# Side-chain substitutions in a nanobody against a CHY-type domain

The site on this CHY-type domain-containing protein mixes exposed aromatic and aliphatic groups with charged side chains, spread over helices and loops. A binder must cover the nonpolar surface without stranding polar groups away from water. All structures and binding effects described here are computed, and none is measured.

Target sequence: MSRPTVRGAVIDDQTRCRHWHGPYDVVAIKFACCGDFYPCISCHAEATEHPVRRWPISQRADPAVLCGVCGHLLTIDDYLVATSCPACSAAFNPRCSLHHHLYFELAGETGSAAPDPNAKVEM

Starting nanobody: QVQLQESGGGLVQAGGSLRLSCAASGSIDEDGYLTWYRQAPGKQREWVATMVYRGVTIYASSVEGRFTLSRDNAKNTVYLQMNSLKPEDTAVYYCNLEDYENNYWGQGTQVTVSS

Predicted structure:
């Protein structure tokens, strides 16, 4: 089976987009509201007129995450704890964990990254 | 380089309203994520709401229907309108602006909701 079509402002075949295109921005997300894959929430917002709906906690077994490097589909549960693709070892952008709540409902909705006003942003 | 400054916090009775402001010292990239977080004493910082491209907004379940994000580009300012406040909304509220290359934080503004 070929990998799903990724919509939005995609700029390469590893699912980087106009908004997020660093070496580790290789993930696309299936959106709960429409079932289509996009590299990021901004790509979805540009391409659609329907409201965004996040995946409910009860649906985390859905294979809603695409590794753009190798085409492997991860379940939401597996993606939420991943730092790299389990099939091809491609590293995922470590900043992705700061954005999980945009796509998936999280228990407690506490962020793992506490803001530190004096901390340097690491690339 | 952008600096963010929150304001509008204070003490309010339950059921009341406050509007928080996050003023930016320069132009805000419309491709960025404009986020409010909050942190209560002894708790981890939690996500409140995010505005993405062209003003699409997403809210944490605990605040949906009560809080509204908006943006005034002429003033380089993001607002968080907080209605129907509850004591559990008590926290320091932080404004964040993140894009591909940048991640800026404000210093925080205290919100205290008395019962």
């Amino acid at each position: 089976m070929s990998r799903p079509t990724v919509r939005g402002a995609v700029i390469d075949d590893q699912t980087r987009c106009r908004h997020w295109h660093g070496p580790y921005d290789v993930v696309a997300i299936k959106f709960a509201c429409c079932g289509d894959f996009y590299p990021c929430i901004s790509c979805h917002a540009e391409a659609t007129e329907h409201p965004v709906r996040r995946w409910p906690i009860s649906q985390r077994a859905d294979p809603a995450v695409l590794c753009g490097v190798c085409g492997h589909l991860l379940t939401i549960d597996d993606y939420l704890v991943a730092t790299s693709c389990p099939a091809c070892s491609a590293a995922f952008n470590p900043r992705c964990s700061l954005h999980h709540h945009l796509y998936f409902e999280l228990a407690g909705e506490t962020g793992s990254a506490a803001p530190d006003p004096n901390a340097k942003v690491e690339m | 380089q952008v600096q963010l400054q929150e304001s509008g916090g204070g003490l309010v009775q339950a059921g009341g309203s406050l509007r928080l402001s996050c003023a930016a010292s320069g132009s805000i990239d419309e491709d960025g994520y404009l986020t409010w977080y909050r942190q209560a004493p002894g708790k981890q910082r939690e996500w409140v709401a995010t505005m993405v491209y062209r003003g699409v907004t997403i809210y944490a379940s605990s605040v949906e229907g009560r809080f509204t994000l908006s943006r005034d580009n002429a003033k380089n300012t993001v607002y968080l309108q907080m209605n129907s406040l509850k004591p559990e909304d008590t926290a320091v509220y932080y404004c964040n602006l993140e894009d591909y290359e940048n991640n800026y934080w404000g210093q925080g503004t205290q919100v205290t909701v008395s019962s």

Residues are numbered sequentially along each chain, not by an antibody scheme. Each mutant is made from the running best and compared with it, and every substitution is in the binder.

## 1. Aspartate 99 to asparagine

Asp99, in CDR3, hydrogen-bonds through its backbone to target Arg95. With asparagine, predicted binding is stronger, and the mutant becomes the running best. The backbone bond persists, so the contacts do not explain the gain. A neutral amide may be easier to accommodate than a charge with no partner.

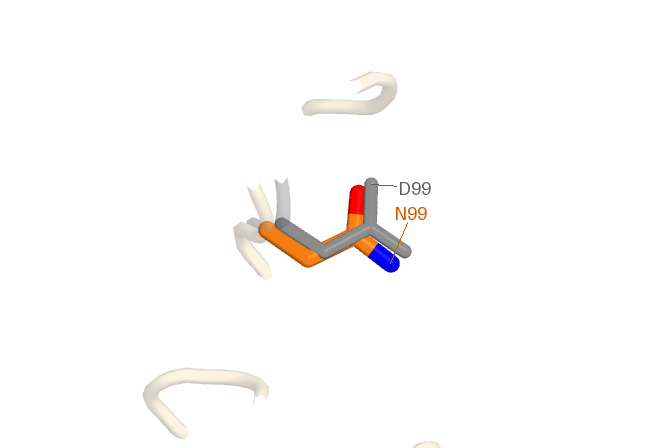
Aspartate 99 to asparagine, with the old side chain gray and the new one orange; target residues, blue in other close-ups, are too distant to be drawn. Here and below, any dashes link polar atoms that lie close in one sampled model; a bond that most other predictions lack is treated as absent in the text.

## 2. Tyrosine 33 to isoleucine, threonine 50 to asparagine

Tyr33, in CDR1, hydrogen-bonds to target Trp20 and lies against Trp20, Ile41, His99 and Leu102. Thr50, in CDR2, also touches Leu102. The pair is predicted to destabilize the complex greatly and is dropped.

Ile33 reaches only Trp20 and His99, without the hydrogen bond, and several contacts elsewhere disappear. Asn50 adds a bond to target His101. Losing the ring plausibly loosens the interface, though either substitution could contribute.

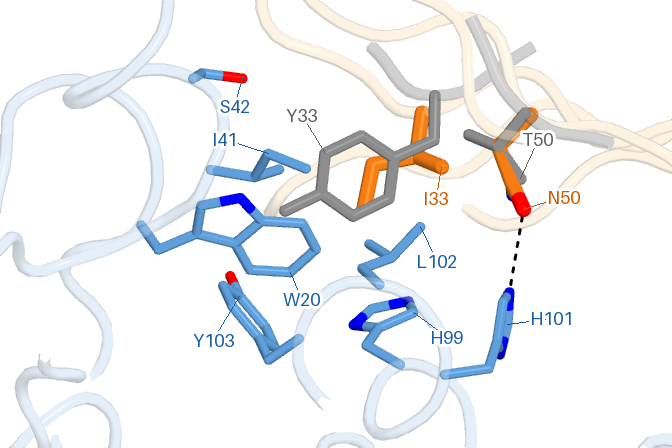
Tyrosine 33 to isoleucine and threonine 50 to asparagine, with target Trp20, Ile41, His99, His101 and Leu102.

## 3. Tyrosine 100 to phenylalanine

Tyr100, in CDR3, covers target Trp20, His21 and Gly22, and its backbone bonds to Arg95. This substitution is expected to enhance affinity and is carried forward. Phe100 covers the same loop, although the backbone bond is absent in this model. The ring may supply the useful packing while the hydroxyl costs more to desolvate than it returns.

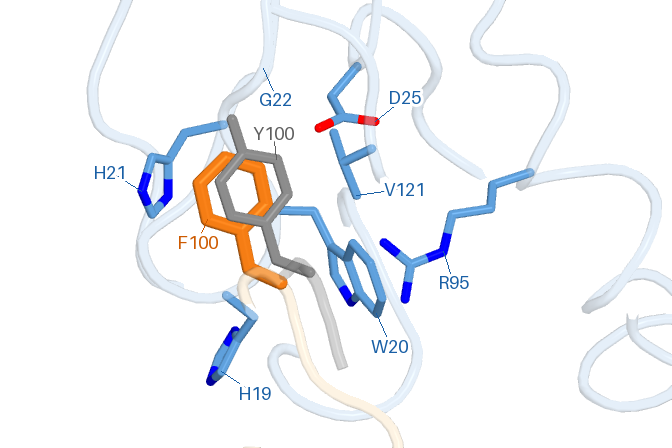
Tyrosine 100 to phenylalanine, with target Trp20, His21, Gly22 and Arg95.

## 4. Valine 52 to isoleucine, phenylalanine 100 to tyrosine

Binder Val52, in CDR2, touches target Ile41, while Phe100 rests on the Trp20 loop. Predicted binding is weaker, so the running best stands. Ile52 still meets Ile41, and Tyr100 hydrogen-bonds to target Gly22 and Arg95, but binder Glu98 loses contact with Trp20. Undoing the previous gain could account for the result, leaving the effect of Ile52 unresolved.

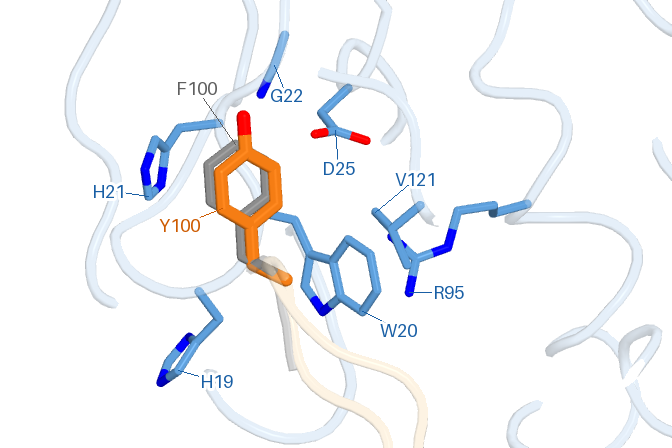
Phenylalanine 100 to tyrosine, with target Trp20, His21, Gly22 and Arg95.

## 5. Phenylalanine 100 to tryptophan

Phe100 spans target Trp20, His21 and Gly22. The larger ring is expected to reduce affinity and is not kept. Trp100 touches the same residues and forms the backbone bond to Arg95, so the contacts show no obvious defect. Its bulk or polar ring nitrogen may suit the loop less well.

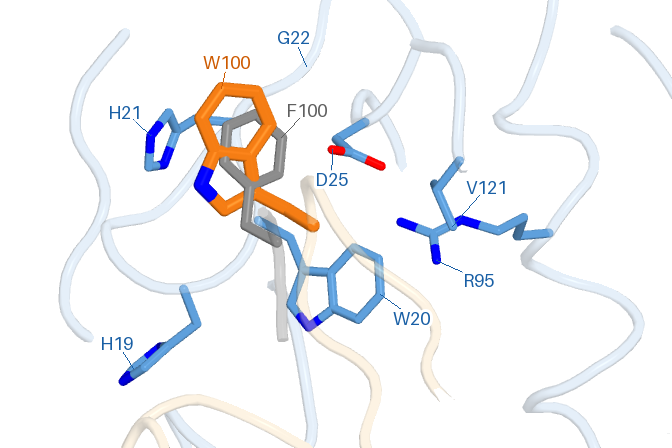
Phenylalanine 100 to tryptophan, with target Trp20, His21, Gly22 and Arg95.

## 6. Tyrosine 33 to phenylalanine, asparagine 99 to threonine

Tyr33 hydrogen-bonds to target Trp20, and the Asn99 backbone to target Arg95. Together the substitutions are predicted to destabilize the complex, and neither is retained. Phe33 preserves the packing but loses the hydrogen bond, while Thr99 keeps the backbone bond. The missing hydroxyl is a likely cause, although branching at position 99 could also matter.

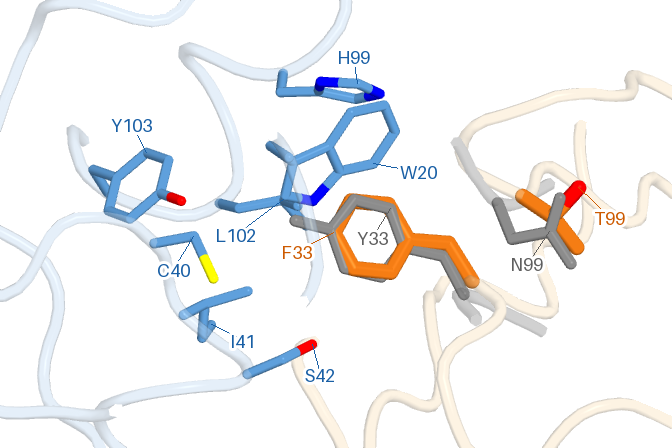
Tyrosine 33 to phenylalanine and asparagine 99 to threonine, with target Trp20, Ile41, His99 and Leu102.

## 7. Tyrosine 59 to phenylalanine, phenylalanine 100 to valine

Tyr59, in CDR2, only grazes target Arg54, whereas Phe100 covers Trp20 through Gly22. This mutant's predicted binding is weaker, and it is set aside. Phe59 remains marginal. Val100 bonds to Arg95 through its backbone but packs against Trp20 alone, making reduced coverage the likelier explanation.

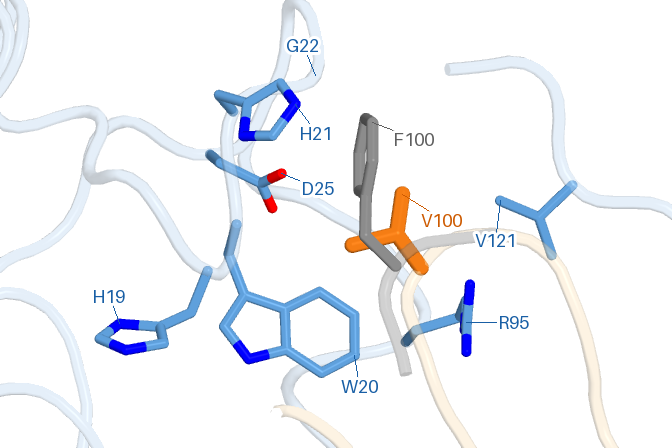
Phenylalanine 100 to valine, with target Trp20, His21, Gly22 and Arg95.

## 8. Asparagine 99 to leucine

Asn99 engages target Arg95 through its backbone. Leucine is expected to reduce affinity, so asparagine stays. Leu99 makes no persistent target contact, and binder Asp31, Glu98 and Phe100 lose packing against target His19, Trp20 and His21, respectively. Position 99 may therefore help set the shape of CDR3.

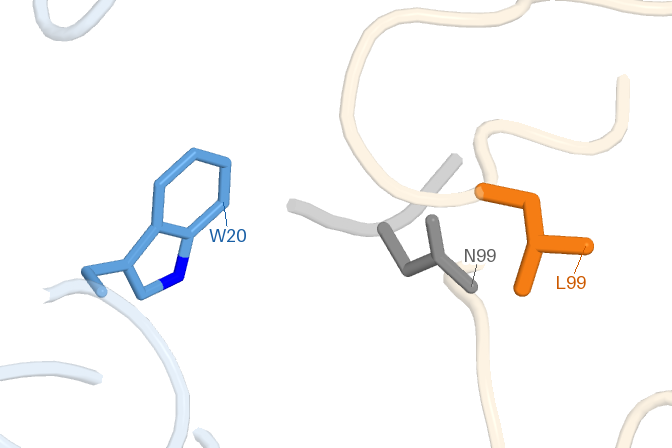
Asparagine 99 to leucine, with target Trp20.

## 9. Asparagine 103 to leucine

Asn103, in CDR3, has no lasting target contact in the running best. Predicted binding is essentially unchanged with leucine, which is not adopted here. Leu103 reaches target Pro115, but this contact with a presumably flexible tail appears to add little.

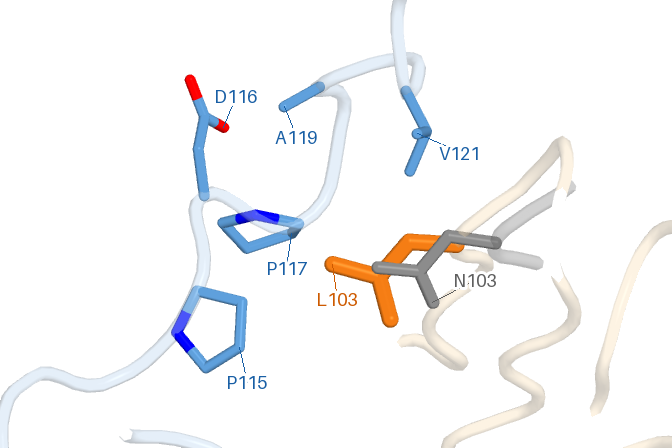
Asparagine 103 to leucine, with target Pro115, Pro117 and Val121.

## 10. Phenylalanine 100 to threonine

Phe100 lays its ring along target Trp20, His21 and Gly22. Threonine is predicted to destabilize the complex and is discarded. Thr100 hydrogen-bonds to the His21 backbone and to Arg95 but no longer covers Gly22. These polar contacts apparently cannot replace a broad nonpolar face.

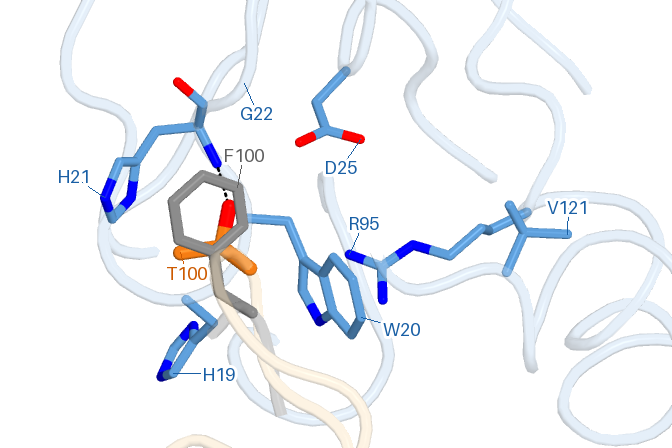
Phenylalanine 100 to threonine, with target Trp20, His21, Gly22 and Arg95.

## 11. Tyrosine 33 to leucine, phenylalanine 100 to tyrosine

Both original rings touch target Trp20, and Tyr33 also contacts Ile41, His99 and Leu102. Predicted binding is weaker, and the running best is unchanged. Leu33 loses Trp20 and only brushes the others, while Tyr100 keeps the loop packing. Both may contribute, since tyrosine 100 was already the less favored ring in mutant 3.

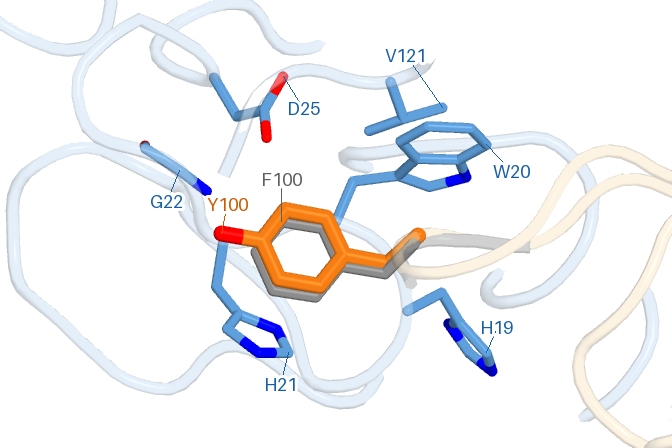
Phenylalanine 100 to tyrosine, with target Trp20, His21 and Gly22.

## 12. Threonine 50 to proline, threonine 57 to isoleucine

In CDR2, Thr50 touches target Leu102 and Thr57 has no steady partner. The combination is expected to reduce affinity sharply and is abandoned. Pro50 retains Leu102 and Ile57 finds no partner, but the binder shifts. Its Trp47, Val56 and Ile58 lose target Arg54, Ala45 and Ile41, respectively. Proline, which lacks a backbone NH, may distort the strand, although it is not tested alone.

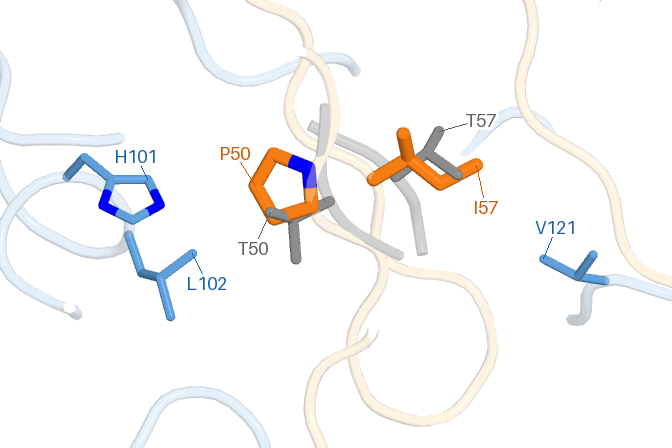
Threonine 50 to proline and threonine 57 to isoleucine, with the old binder overlaid on the new pose beside target His101, Leu102 and Val121.

## 13. Aspartate 31 to glutamate, tyrosine 59 to lysine

Asp31, in CDR1, forms a salt bridge with target Arg18 and touches His19, but lies near the like-charged target Glu46. Tyr59 skims target Arg54. Predicted affinity stays about the same, and the pair is not kept. Glu31 preserves both the attraction and the repulsion, adding a backbone bond to target Ser42, while Lys59 remains peripheral.

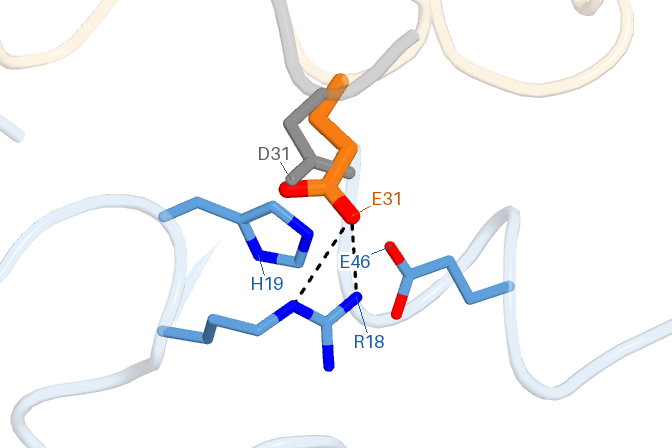
Aspartate 31 to glutamate, with target Arg18, His19 and Glu46.

## 14. Aspartate 31 to glycine, isoleucine 58 to phenylalanine

Asp31 pairs with target Arg18, and Ile58, in CDR2, fits among target Ile41, Val52, Arg54 and Leu102. Predicted binding is far weaker, so neither substitution advances. Gly31 loses the salt bridge and His19 contact but bonds to Ser42 through its backbone. Phe58 loses target Arg54, and binder Val56 leaves target Ala45. An ill-fitting ring, a more flexible CDR1, or both could be responsible.

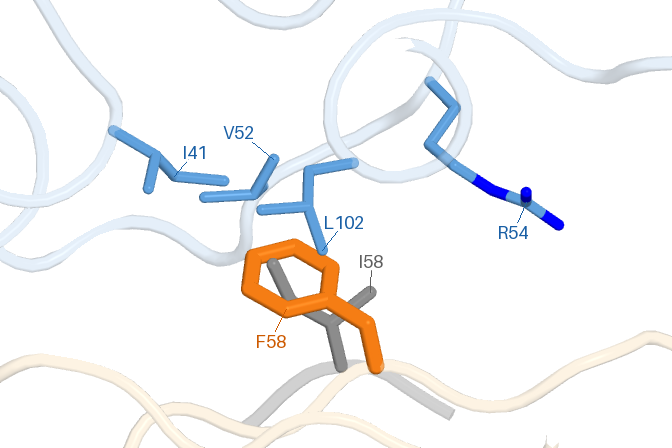
Isoleucine 58 to phenylalanine, with target Ile41, Val52, Arg54 and Leu102.

## 15. Aspartate 31 to serine

Asp31 sits between target Arg18 and Glu46, against His19. Serine leaves predicted binding about level, and aspartate is retained. Ser31 trades the side-chain contacts for a backbone bond to Ser42, and relief from repulsion may offset the lost salt bridge. Losing that bridge therefore seems insufficient to explain mutant 14, which points toward Phe58 or glycine's flexibility.

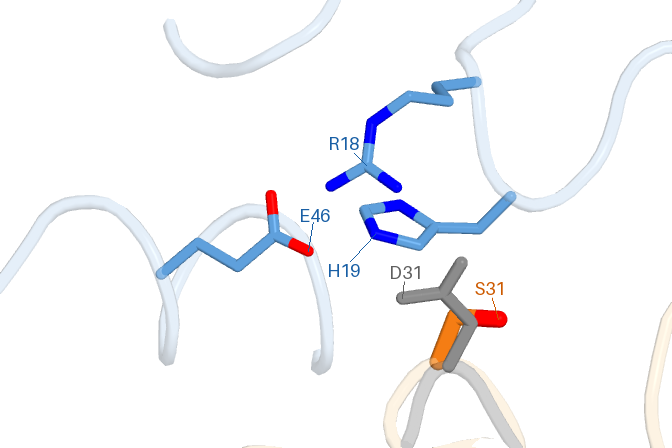
Aspartate 31 to serine, with target Arg18, His19 and Glu46.

## 16. Tyrosine 53 to valine, asparagine 103 to leucine

Tyr53, in CDR2, lies against target Ala45 and Glu46, while Asn103 lacks a stable partner. The pair is predicted to stabilize the complex and becomes the running best.

Val53 meets target Ser42 and Glu46, and Leu103 touches target Val121. Binder Arg54 now packs against target Glu46 and bonds to its backbone, and binder Ser61 bonds to target Arg54. The smaller valine may let CDR2 settle against the helix. Leu103 alone made little difference, which implicates Val53, although the two may cooperate.

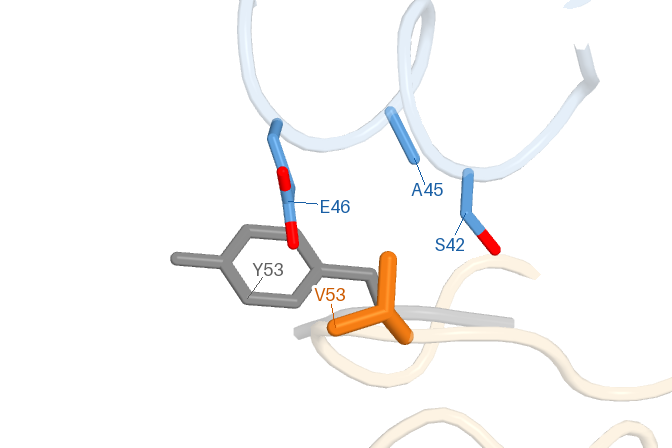
Tyrosine 53 to valine, with target Ser42, Ala45 and Glu46.

## What the predictions favor

Mutant 16 is the best design overall, carrying Val53, Asn99, Phe100 and Leu103. Its predicted binding is far stronger than that of the starting nanobody, and its interface is modelled with confidence.

Final nanobody: QVQLQESGGGLVQAGGSLRLSCAASGSIDEDGYLTWYRQAPGKQREWVATMVVRGVTIYASSVEGRFTLSRDNAKNTVYLQMNSLKPEDTAVYYCNLENFENLYWGQGTQVTVSS

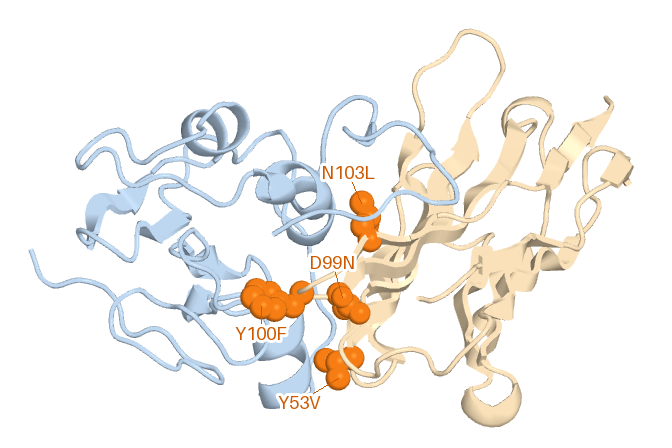
The final complex, with the target pale blue, the binder pale orange and side chains that differ from the start as orange spheres.

The predictions favor two different rings around target Trp20: a tyrosine at binder position 33 that hydrogen-bonds to it, and a plain phenyl ring at 100 that covers the loop. Position 99 does best with neutral, polar asparagine, beside the retained salt bridge from binder Glu98 to target Arg95. Along the target surface formed by Ile41, Ser42, Glu46 and Leu102, compact CDR2 side chains are favored: Thr50, Val52, Val53 and Ile58. Binder framework residues Arg45 and Trp47 keep backbone bonds to target Gly111 and Glu109, though neither was varied.

Positions 31, 59 and 103 appear more tolerant. The predictions argue against leucine at 99 and against larger, smaller or more polar residues at 100. On evidence from paired substitutions only, they also discourage replacing Tyr33 or Thr50 and placing a ring at 58. An added hydrogen bond is not in itself a sign of stronger predicted binding at this site.